The target is 3-deoxy-D-manno-octulosonate 8-phosphate phosphatase KdsC, from Pseudomonadota.

Target sequence: MLPNDLPADIRDRAARVKLAVFDVDGVLTDGKLFFAADGHEIKAFHVLDGLGFKRLLANGIEVAVITSRMSHVVTERMATLGVAHVYQDQQDKRACLDELLHALKLDASQVAYTGDDLPDLAPMQKVGLAIAVANAHPWVRERAHWRTRLAGGNGAAREVCDLLLGAQGRAETELAAFLR

Starting minibinder sequence: MIKIFAKEDSEFKRVTLKKILKDGRELLTTYGKKKKLKEAVRILEEAVKYTVSKDIVKFEIYDENKELVAEYDKR

The two are predicted to dock like this:
Amino acid sequence: MLPNDLPADIRDRAARVKLAVFDVDGVLTDGKLFFAADGHEIKAFHVLDGLGFKRLLANGIEVAVITSRMSHVVTERMATLGVAHVYQDQQDKRACLDELLHALKLDASQVAYTGDDLPDLAPMQKVGLAIAVANAHPWVRERAHWRTRLAGGNGAAREVCDLLLGAQGRAETELAAFLR
Amino acid sequence: MIKIFAKEDSEFKRVTLKKILKDGRELLTTYGKKKKLKEAVRILEEAVKYTVSKDIVKFEIYDENKELVAEYDKR
Repeated sequence: MLPNDLPADIRDRAARVKLAVFDVDGVLTDGKLFFAADGHEIKAFHVLDGLGFKRLLANGIEVAVITSRMSHVVTERMATLGVAHVYQDQQDKRACLDELLHALKLDASQVAYTGDDLPDLAPMQKVGLAIAVANAHPWVRERAHWRTRLAGGNGAAREVCDLLLGAQGRAETELAAFLR
Repeated sequence: MIKIFAKEDSEFKRVTLKKILKDGRELLTTYGKKKKLKEAVRILEEAVKYTVSKDIVKFEIYDENKELVAEYDKR
């Protein structure tokens, strides 16, 4: 469901999106890192984000994640959601995005990129819809086209999914599918 | 059983893990840092050990030239 006062420019940008790209830490999580003494890493993902990703995929909007870290937890979480494009250990997120766009034969104007921190600025400057989560660094927030109301790990990514589906005229059909 | 197709001393600029589903869909995770063969095999081993979905029937590791490095077939 779109906010009643969504700016027309943001609606137009969201309507073009064919690929939604997300950072992981601070976007799909709240940004805290949990390490066990045995070296295992724990991440807390939000279930609302998971359904949001599945609904994007079901509506022909591709989903990718790009992270500078390496974590099996990310690989497994994305696999359970059907996300086919996961990029870990990425030191240059813009170069990674360029490679993905080439592989999918998409233009940067068809991308929504959601980030929270300074390494996200480079890809955000390139995409048609740059989104900052509520908890993002001030420099990231001020350079985004749109800012979520919810924080990373607390539904921010779901808010992005709902924006895209709403802007593409899918909100009523999606609601009807879950009322049956 | 894990099959390895690369020489013991191989190094890769990056590796891609491919999980193959029963219905033929492919889920790709690309690791962007240089990996030695042992590290690439460890990625595969952990994927096999910790993947809970029964719909995933095969795991493959590819190098930056899309050449097969290692695989595990559950079928």

All structures and binding effects here are model predictions, so experiments might show something different.

## Trial 1

Q: How does the binder fare with arginine in place of Leu27 and glutamine in place of Gly32?

A: The pair is predicted to diminish binding sharply, so the starting design remains the incumbent, the best so far. Leu27 originally rests against target Ala79, Gly82 and Ala84, while Gly32 hydrogen-bonds to the backbone of target Gln88. Arginine may suit that nonpolar patch poorly, but the variant cannot be placed reliably, and either swap could be responsible.

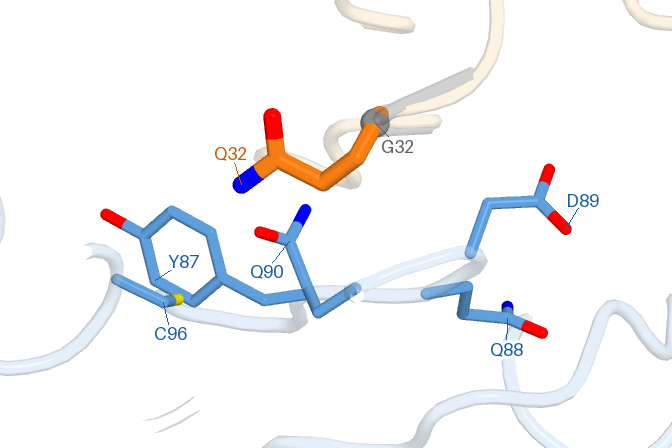
Glutamine (orange) in place of Gly32 (gray), overlaid on the earlier pose, with target Tyr87, Gln88, Asp89 and Gln90 in blue. Throughout, dashed lines are the polar contacts of just the one model drawn; only those that persist from model to model count as bonds in the text.

## Trial 2

Q: What about leucine in place of Arg14 and threonine in place of Ser53?

A: These loop swaps are predicted to diminish binding and are dropped. Leucine cannot keep Arg14's salt bridge to target Glu99, and threonine only grazes the target. The lost charge pair may outweigh new packing between binder Val52 and target Glu76.

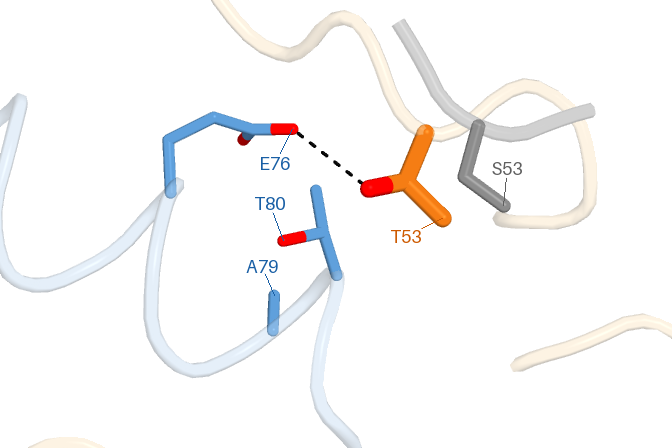
Threonine in place of Ser53, near target Glu76, Ala79 and Thr80.

## Trial 3

Q: What follows from phenylalanine in place of Leu28 and asparagine in place of Gly32?

A: Predicted binding is about the same, and the incumbent stays. Both positions keep their backbone hydrogen bonds, which need no side-chain atoms. Asparagine adds packing against target Asp89 and Gln90, perhaps offset by binder Lys33 losing contact with target Gln91.

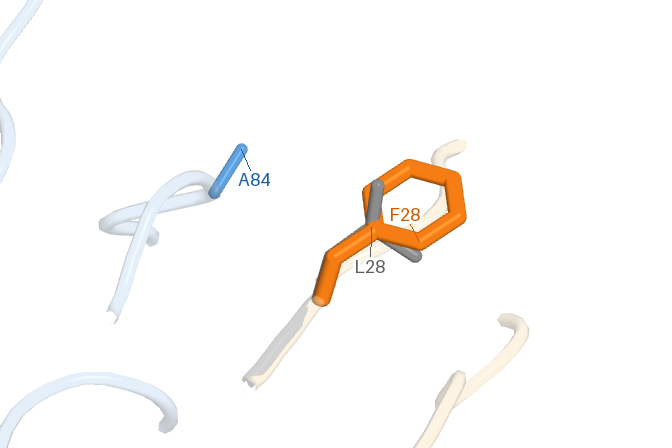
Phenylalanine in place of Leu28, beside target Ala84.

## Trial 4

Q: What does tyrosine in place of Thr29 do?

A: It is predicted to diminish binding greatly and is discarded. Thr29, on the binder's second strand, lies against target Val86 and Gln88. No dependable pose emerges with tyrosine, whose ring is probably too large for that space.

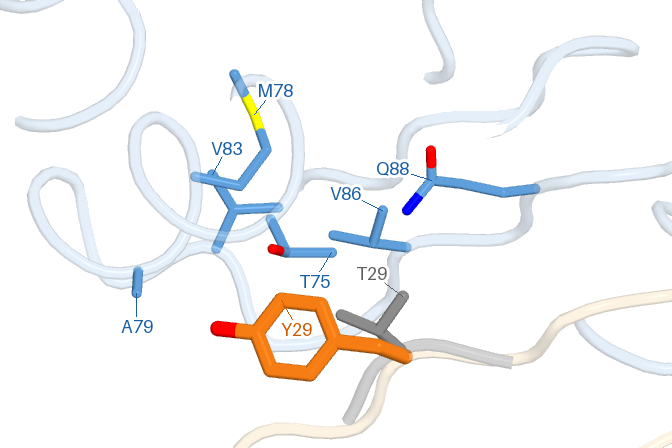
Tyrosine in place of Thr29, with target Thr75, Met78, Val86 and Gln88.

## Trial 5

Q: And valine in place of Thr29?

A: This swap is predicted to boost binding and joins the incumbent. Valine keeps the contacts with target Val86 and Gln88 and adds one with target Thr75. It has threonine's branched shape, with a methyl replacing the hydroxyl, which likely suits the nonpolar surface of Val86.

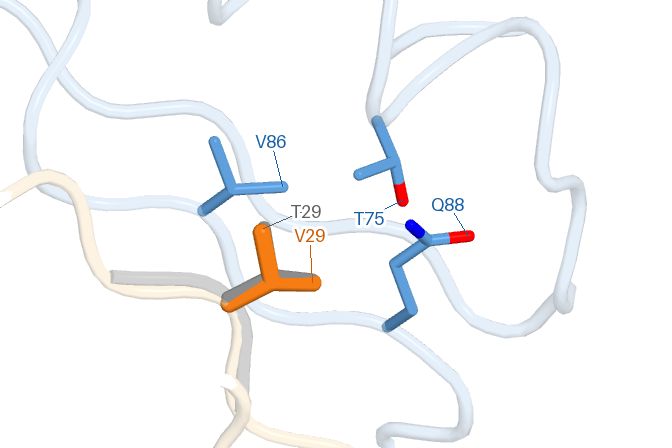
Valine in place of Thr29, with target Thr75, Val86 and Gln88.

## Trial 6

Q: How do isoleucine in place of Leu28 and arginine in place of Tyr31 fare?

A: Together they are predicted to diminish binding severely, and neither is kept. In the incumbent, Leu28 makes backbone bonds to target Ala84 and Val86, while Tyr31 contacts target Met70 and Gln88 and hydrogen-bonds to target Thr75. Losing the ring may matter, but the variant's pose is too uncertain to tell.

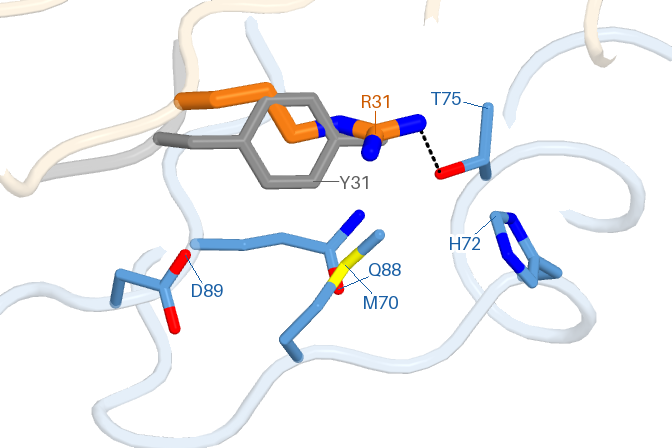
Arginine in place of Tyr31, with target Met70, Thr75 and Gln88.

## Trial 7

Q: What happens with proline in place of Glu26 and aspartate in place of Glu46?

A: Binding is predicted to diminish, so the incumbent stands. The shorter aspartate only brushes target His72, where Glu46 packs from the binder's helix. Position 26 still skims target Ala84, though proline could strain the strand.

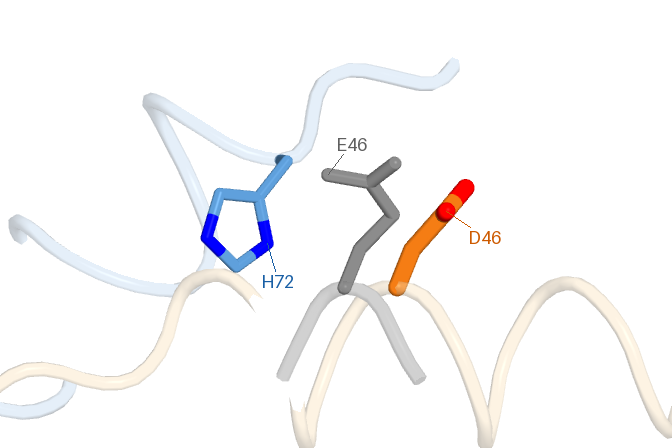
Aspartate in place of Glu46, beside target His72.

## Trial 8

Q: What comes of isoleucine in place of Thr30 and tyrosine in place of Thr51?

A: The combination is predicted to diminish binding greatly and is set aside. Isoleucine preserves the backbone bonds to target Val86 and Gln88 and the packing against target Tyr87. Tyrosine gives up Thr51's hydrogen bond to target Glu76. Added bulk at either position might be costly, but the contacts leave the cause open.

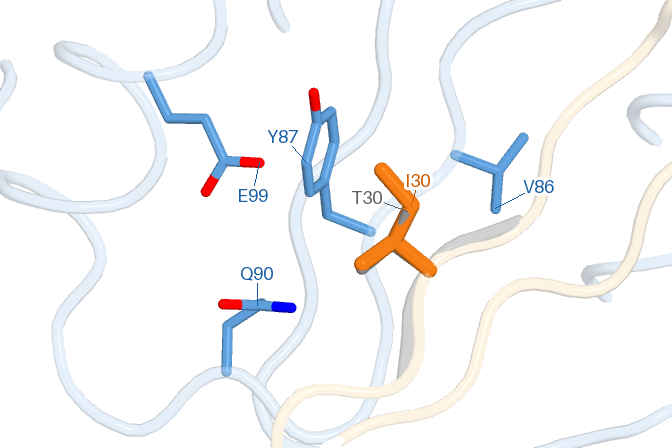
Isoleucine in place of Thr30, with target Val86, Tyr87, Gln90 and Glu99.

## Trial 9

Q: What is the effect of tryptophan in place of Leu28?

A: Tryptophan is predicted to diminish binding, so leucine stays. The backbone bonds to target Ala84 and Val86 persist, leaving the loss unexplained. Phenylalanine appears tolerated here, so the larger double ring may exceed the available room.

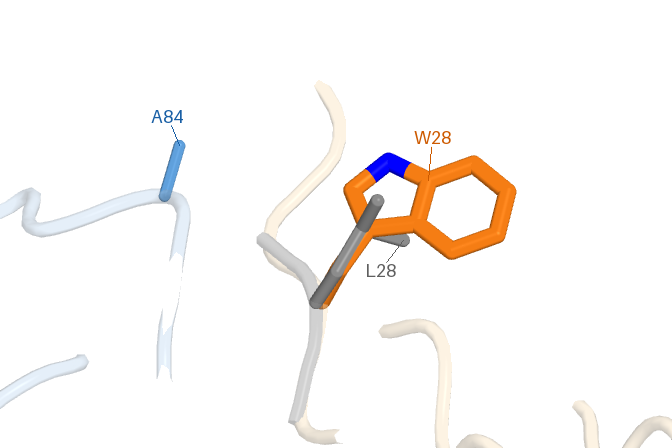
Tryptophan in place of Leu28, beside target Ala84.

## Trial 10

Q: How does leucine in place of Tyr31 compare?

A: It is predicted to diminish binding steeply and is dropped. Leucine still reaches target Met70 and Gln88 but has no hydroxyl for target Thr75. Binder Val29 also loses its packing against target Gln88, as does binder Ile43 against target Met70, suggesting that tyrosine helps seat its neighbors.

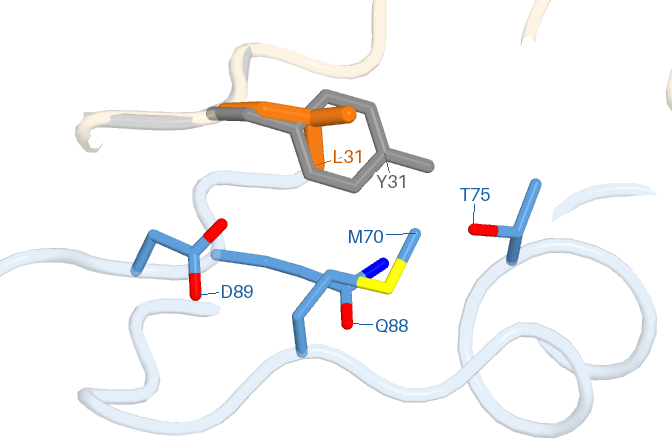
Leucine in place of Tyr31, with target Met70, Thr75 and Gln88.

## Trial 11

Q: What about serine in place of Thr51 and lysine in place of Ser53?

A: These swaps are predicted to boost binding, and both enter the incumbent. Position 51 trades its hydrogen bond to target Glu76 for a faint contact, while position 53, previously without a stable partner, just reaches target Ala79. The contacts do not explain the gain, but that hydrogen bond appears dispensable.

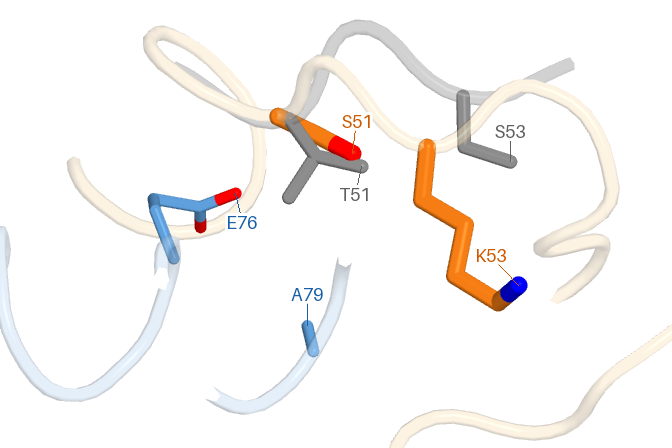
Serine in place of Thr51 and lysine in place of Ser53, near target Glu76 and Ala79.

## Trial 12

Q: What do methionine in place of Leu28 and glutamine in place of Val29 bring?

A: They are predicted to diminish binding heavily, and the incumbent holds. Methionine retains the backbone bonds. Glutamine still lies against target Val86 and adds hydrogen bonds to target Thr75 and Gln88. Those bonds may not repay the cost of fitting a longer, polar side chain into valine's space.

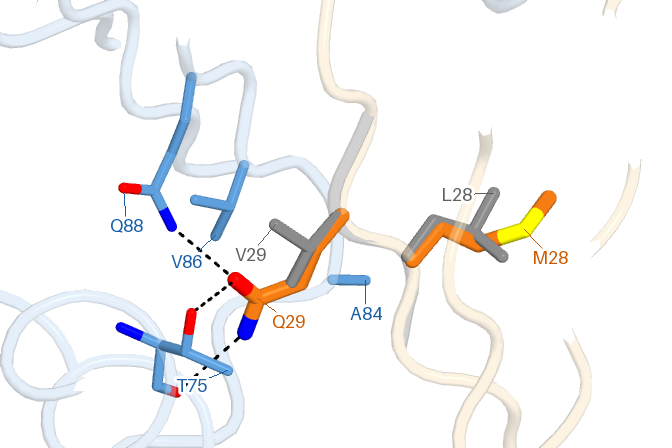
Glutamine in place of Val29 and methionine in place of Leu28, with target Thr75, Ala84, Val86 and Gln88.

## Trial 13

Q: What happens with methionine in place of Glu39 and threonine in place of Val52?

A: Predicted binding is essentially unchanged, and neither swap is adopted. Where valine only skims target Glu76, threonine packs against it and hydrogen-bonds through both backbone and side chain. Methionine gains a marginal contact with target Met70. Why these additions bring no benefit is unclear.

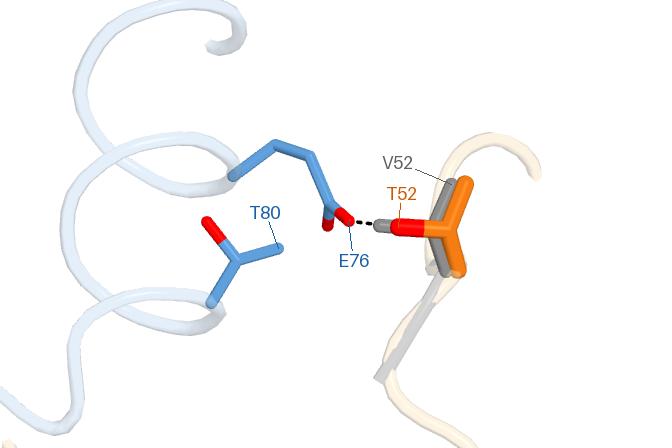
Threonine in place of Val52, near target Glu76 and Thr80.

## Trial 14

Q: What if threonine in place of Val52 comes with glutamine in place of Lys19?

A: This pairing is predicted to boost binding and becomes the incumbent. Glutamine gives up Lys19's salt bridge to target Glu76, while threonine again hydrogen-bonds to that glutamate. Binder Thr30 also gains a backbone hydrogen bond to target Gln90. Threonine may take over as the carboxylate's partner, though neither swap is tested alone.

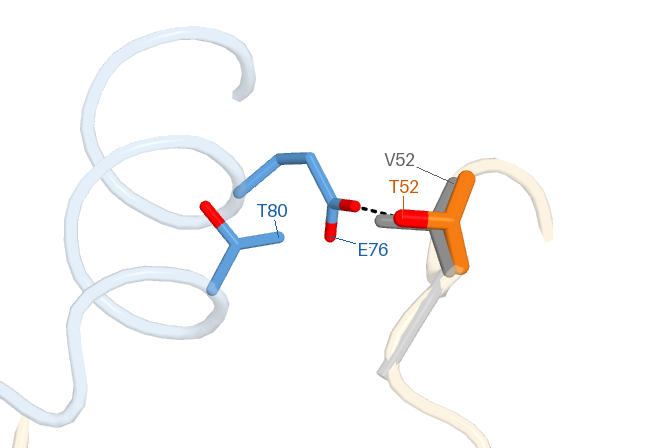
Threonine in place of Val52, with target Glu76 and Thr80.

## Trial 15

Q: How do lysine in place of Leu27 and leucine in place of Ile43 fare?

A: Binding is predicted to diminish sharply, so both are discarded. Position 43 still meets target Met70, but position 27 loses target Ala79, and binder Thr30 loses its bond to target Gln90. As with arginine, a charge at 27 may suit the nonpolar patch poorly, though both trials include a second swap.

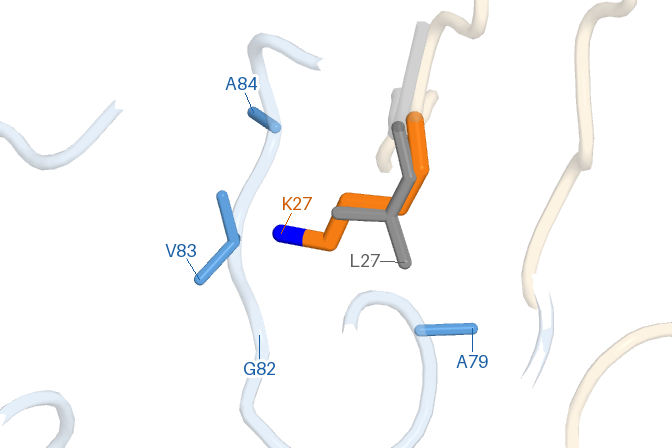
Lysine in place of Leu27, with target Ala79, Gly82, Val83 and Ala84.

## Trial 16

Q: What does proline in place of Lys7 do?

A: Predicted binding stays about level, and the incumbent remains. Neither residue makes lasting contact with the target, which probably explains this loop position's tolerance.

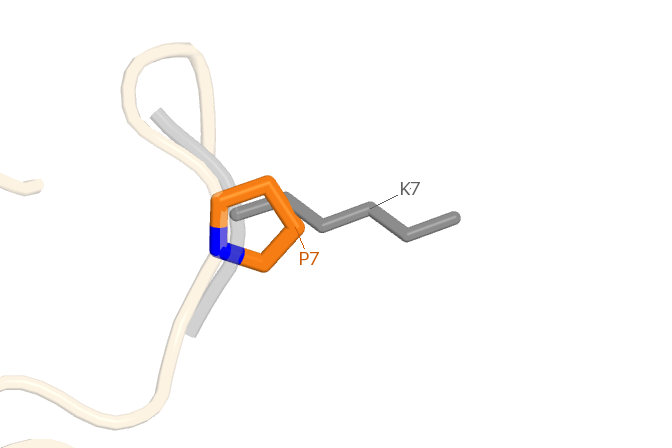
Proline in place of Lys7, with no target residue near enough to draw.

## Trial 17

Q: What about arginine in place of Glu46?

A: It is predicted to leave binding much the same and is not kept. Both side chains only graze target His72 in this design, so charge here seems to matter little. Binder Thr30 loses its bond to target Gln90 without evident cost.

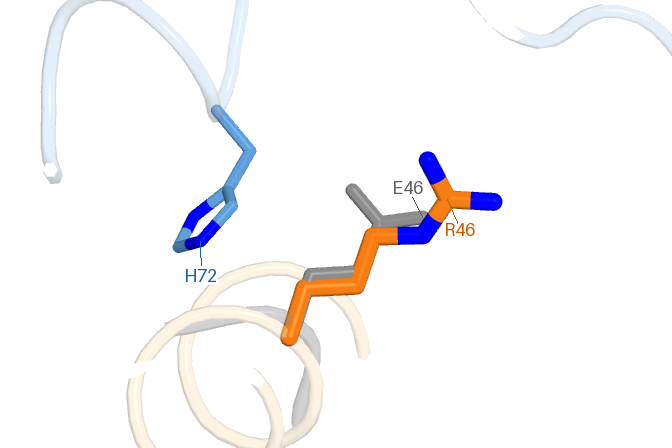
Arginine in place of Glu46, beside target His72.

## The final design

The best design comes from trial 14. Together, its Gln19, Val29, Ser51, Thr52 and Lys53 are predicted to boost binding greatly over the start, and its interface is modelled with confidence.

Final sequence: MIKIFAKEDSEFKRVTLKQILKDGRELLVTYGKKKKLKEAVRILEEAVKYSTKKDIVKFEIYDENKELVAEYDKR

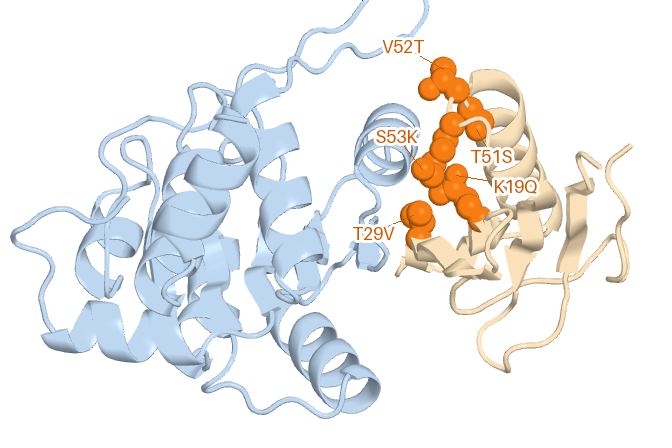
The final complex, with the target pale blue, the binder pale orange and the changed side chains as orange spheres.

## What this target wants

The predictions favor a binder strand whose backbone, at positions 28, 30 and 32, pairs with target Ala84, Val86 and Gln88. Along it, they favor nonpolar leucine at 27, compact valine at 29, and tyrosine at 31 to contact target Met70 and hydrogen-bond to target Thr75. Single swaps support the choices at 29 and 31 most directly.

Around the strand, the favored design has salt bridges from binder Arg14 to target Glu99 and from binder Lys35 to target Asp89. Its helix rests Ile43 on target Met70 and Tyr50 on target His72. Binder Thr52, adopted alongside Gln19, offers hydrogen bonds to target Glu76.

The predictions argue against tyrosine at 29, tryptophan at 28 and leucine at 31. Paired swaps also suggest avoiding positive charge at 27, a long polar side chain at 29 and the loss of Arg14. Extra hydrogen bonds do not reliably boost predicted binding, and a side chain's fit appears to matter at least as much.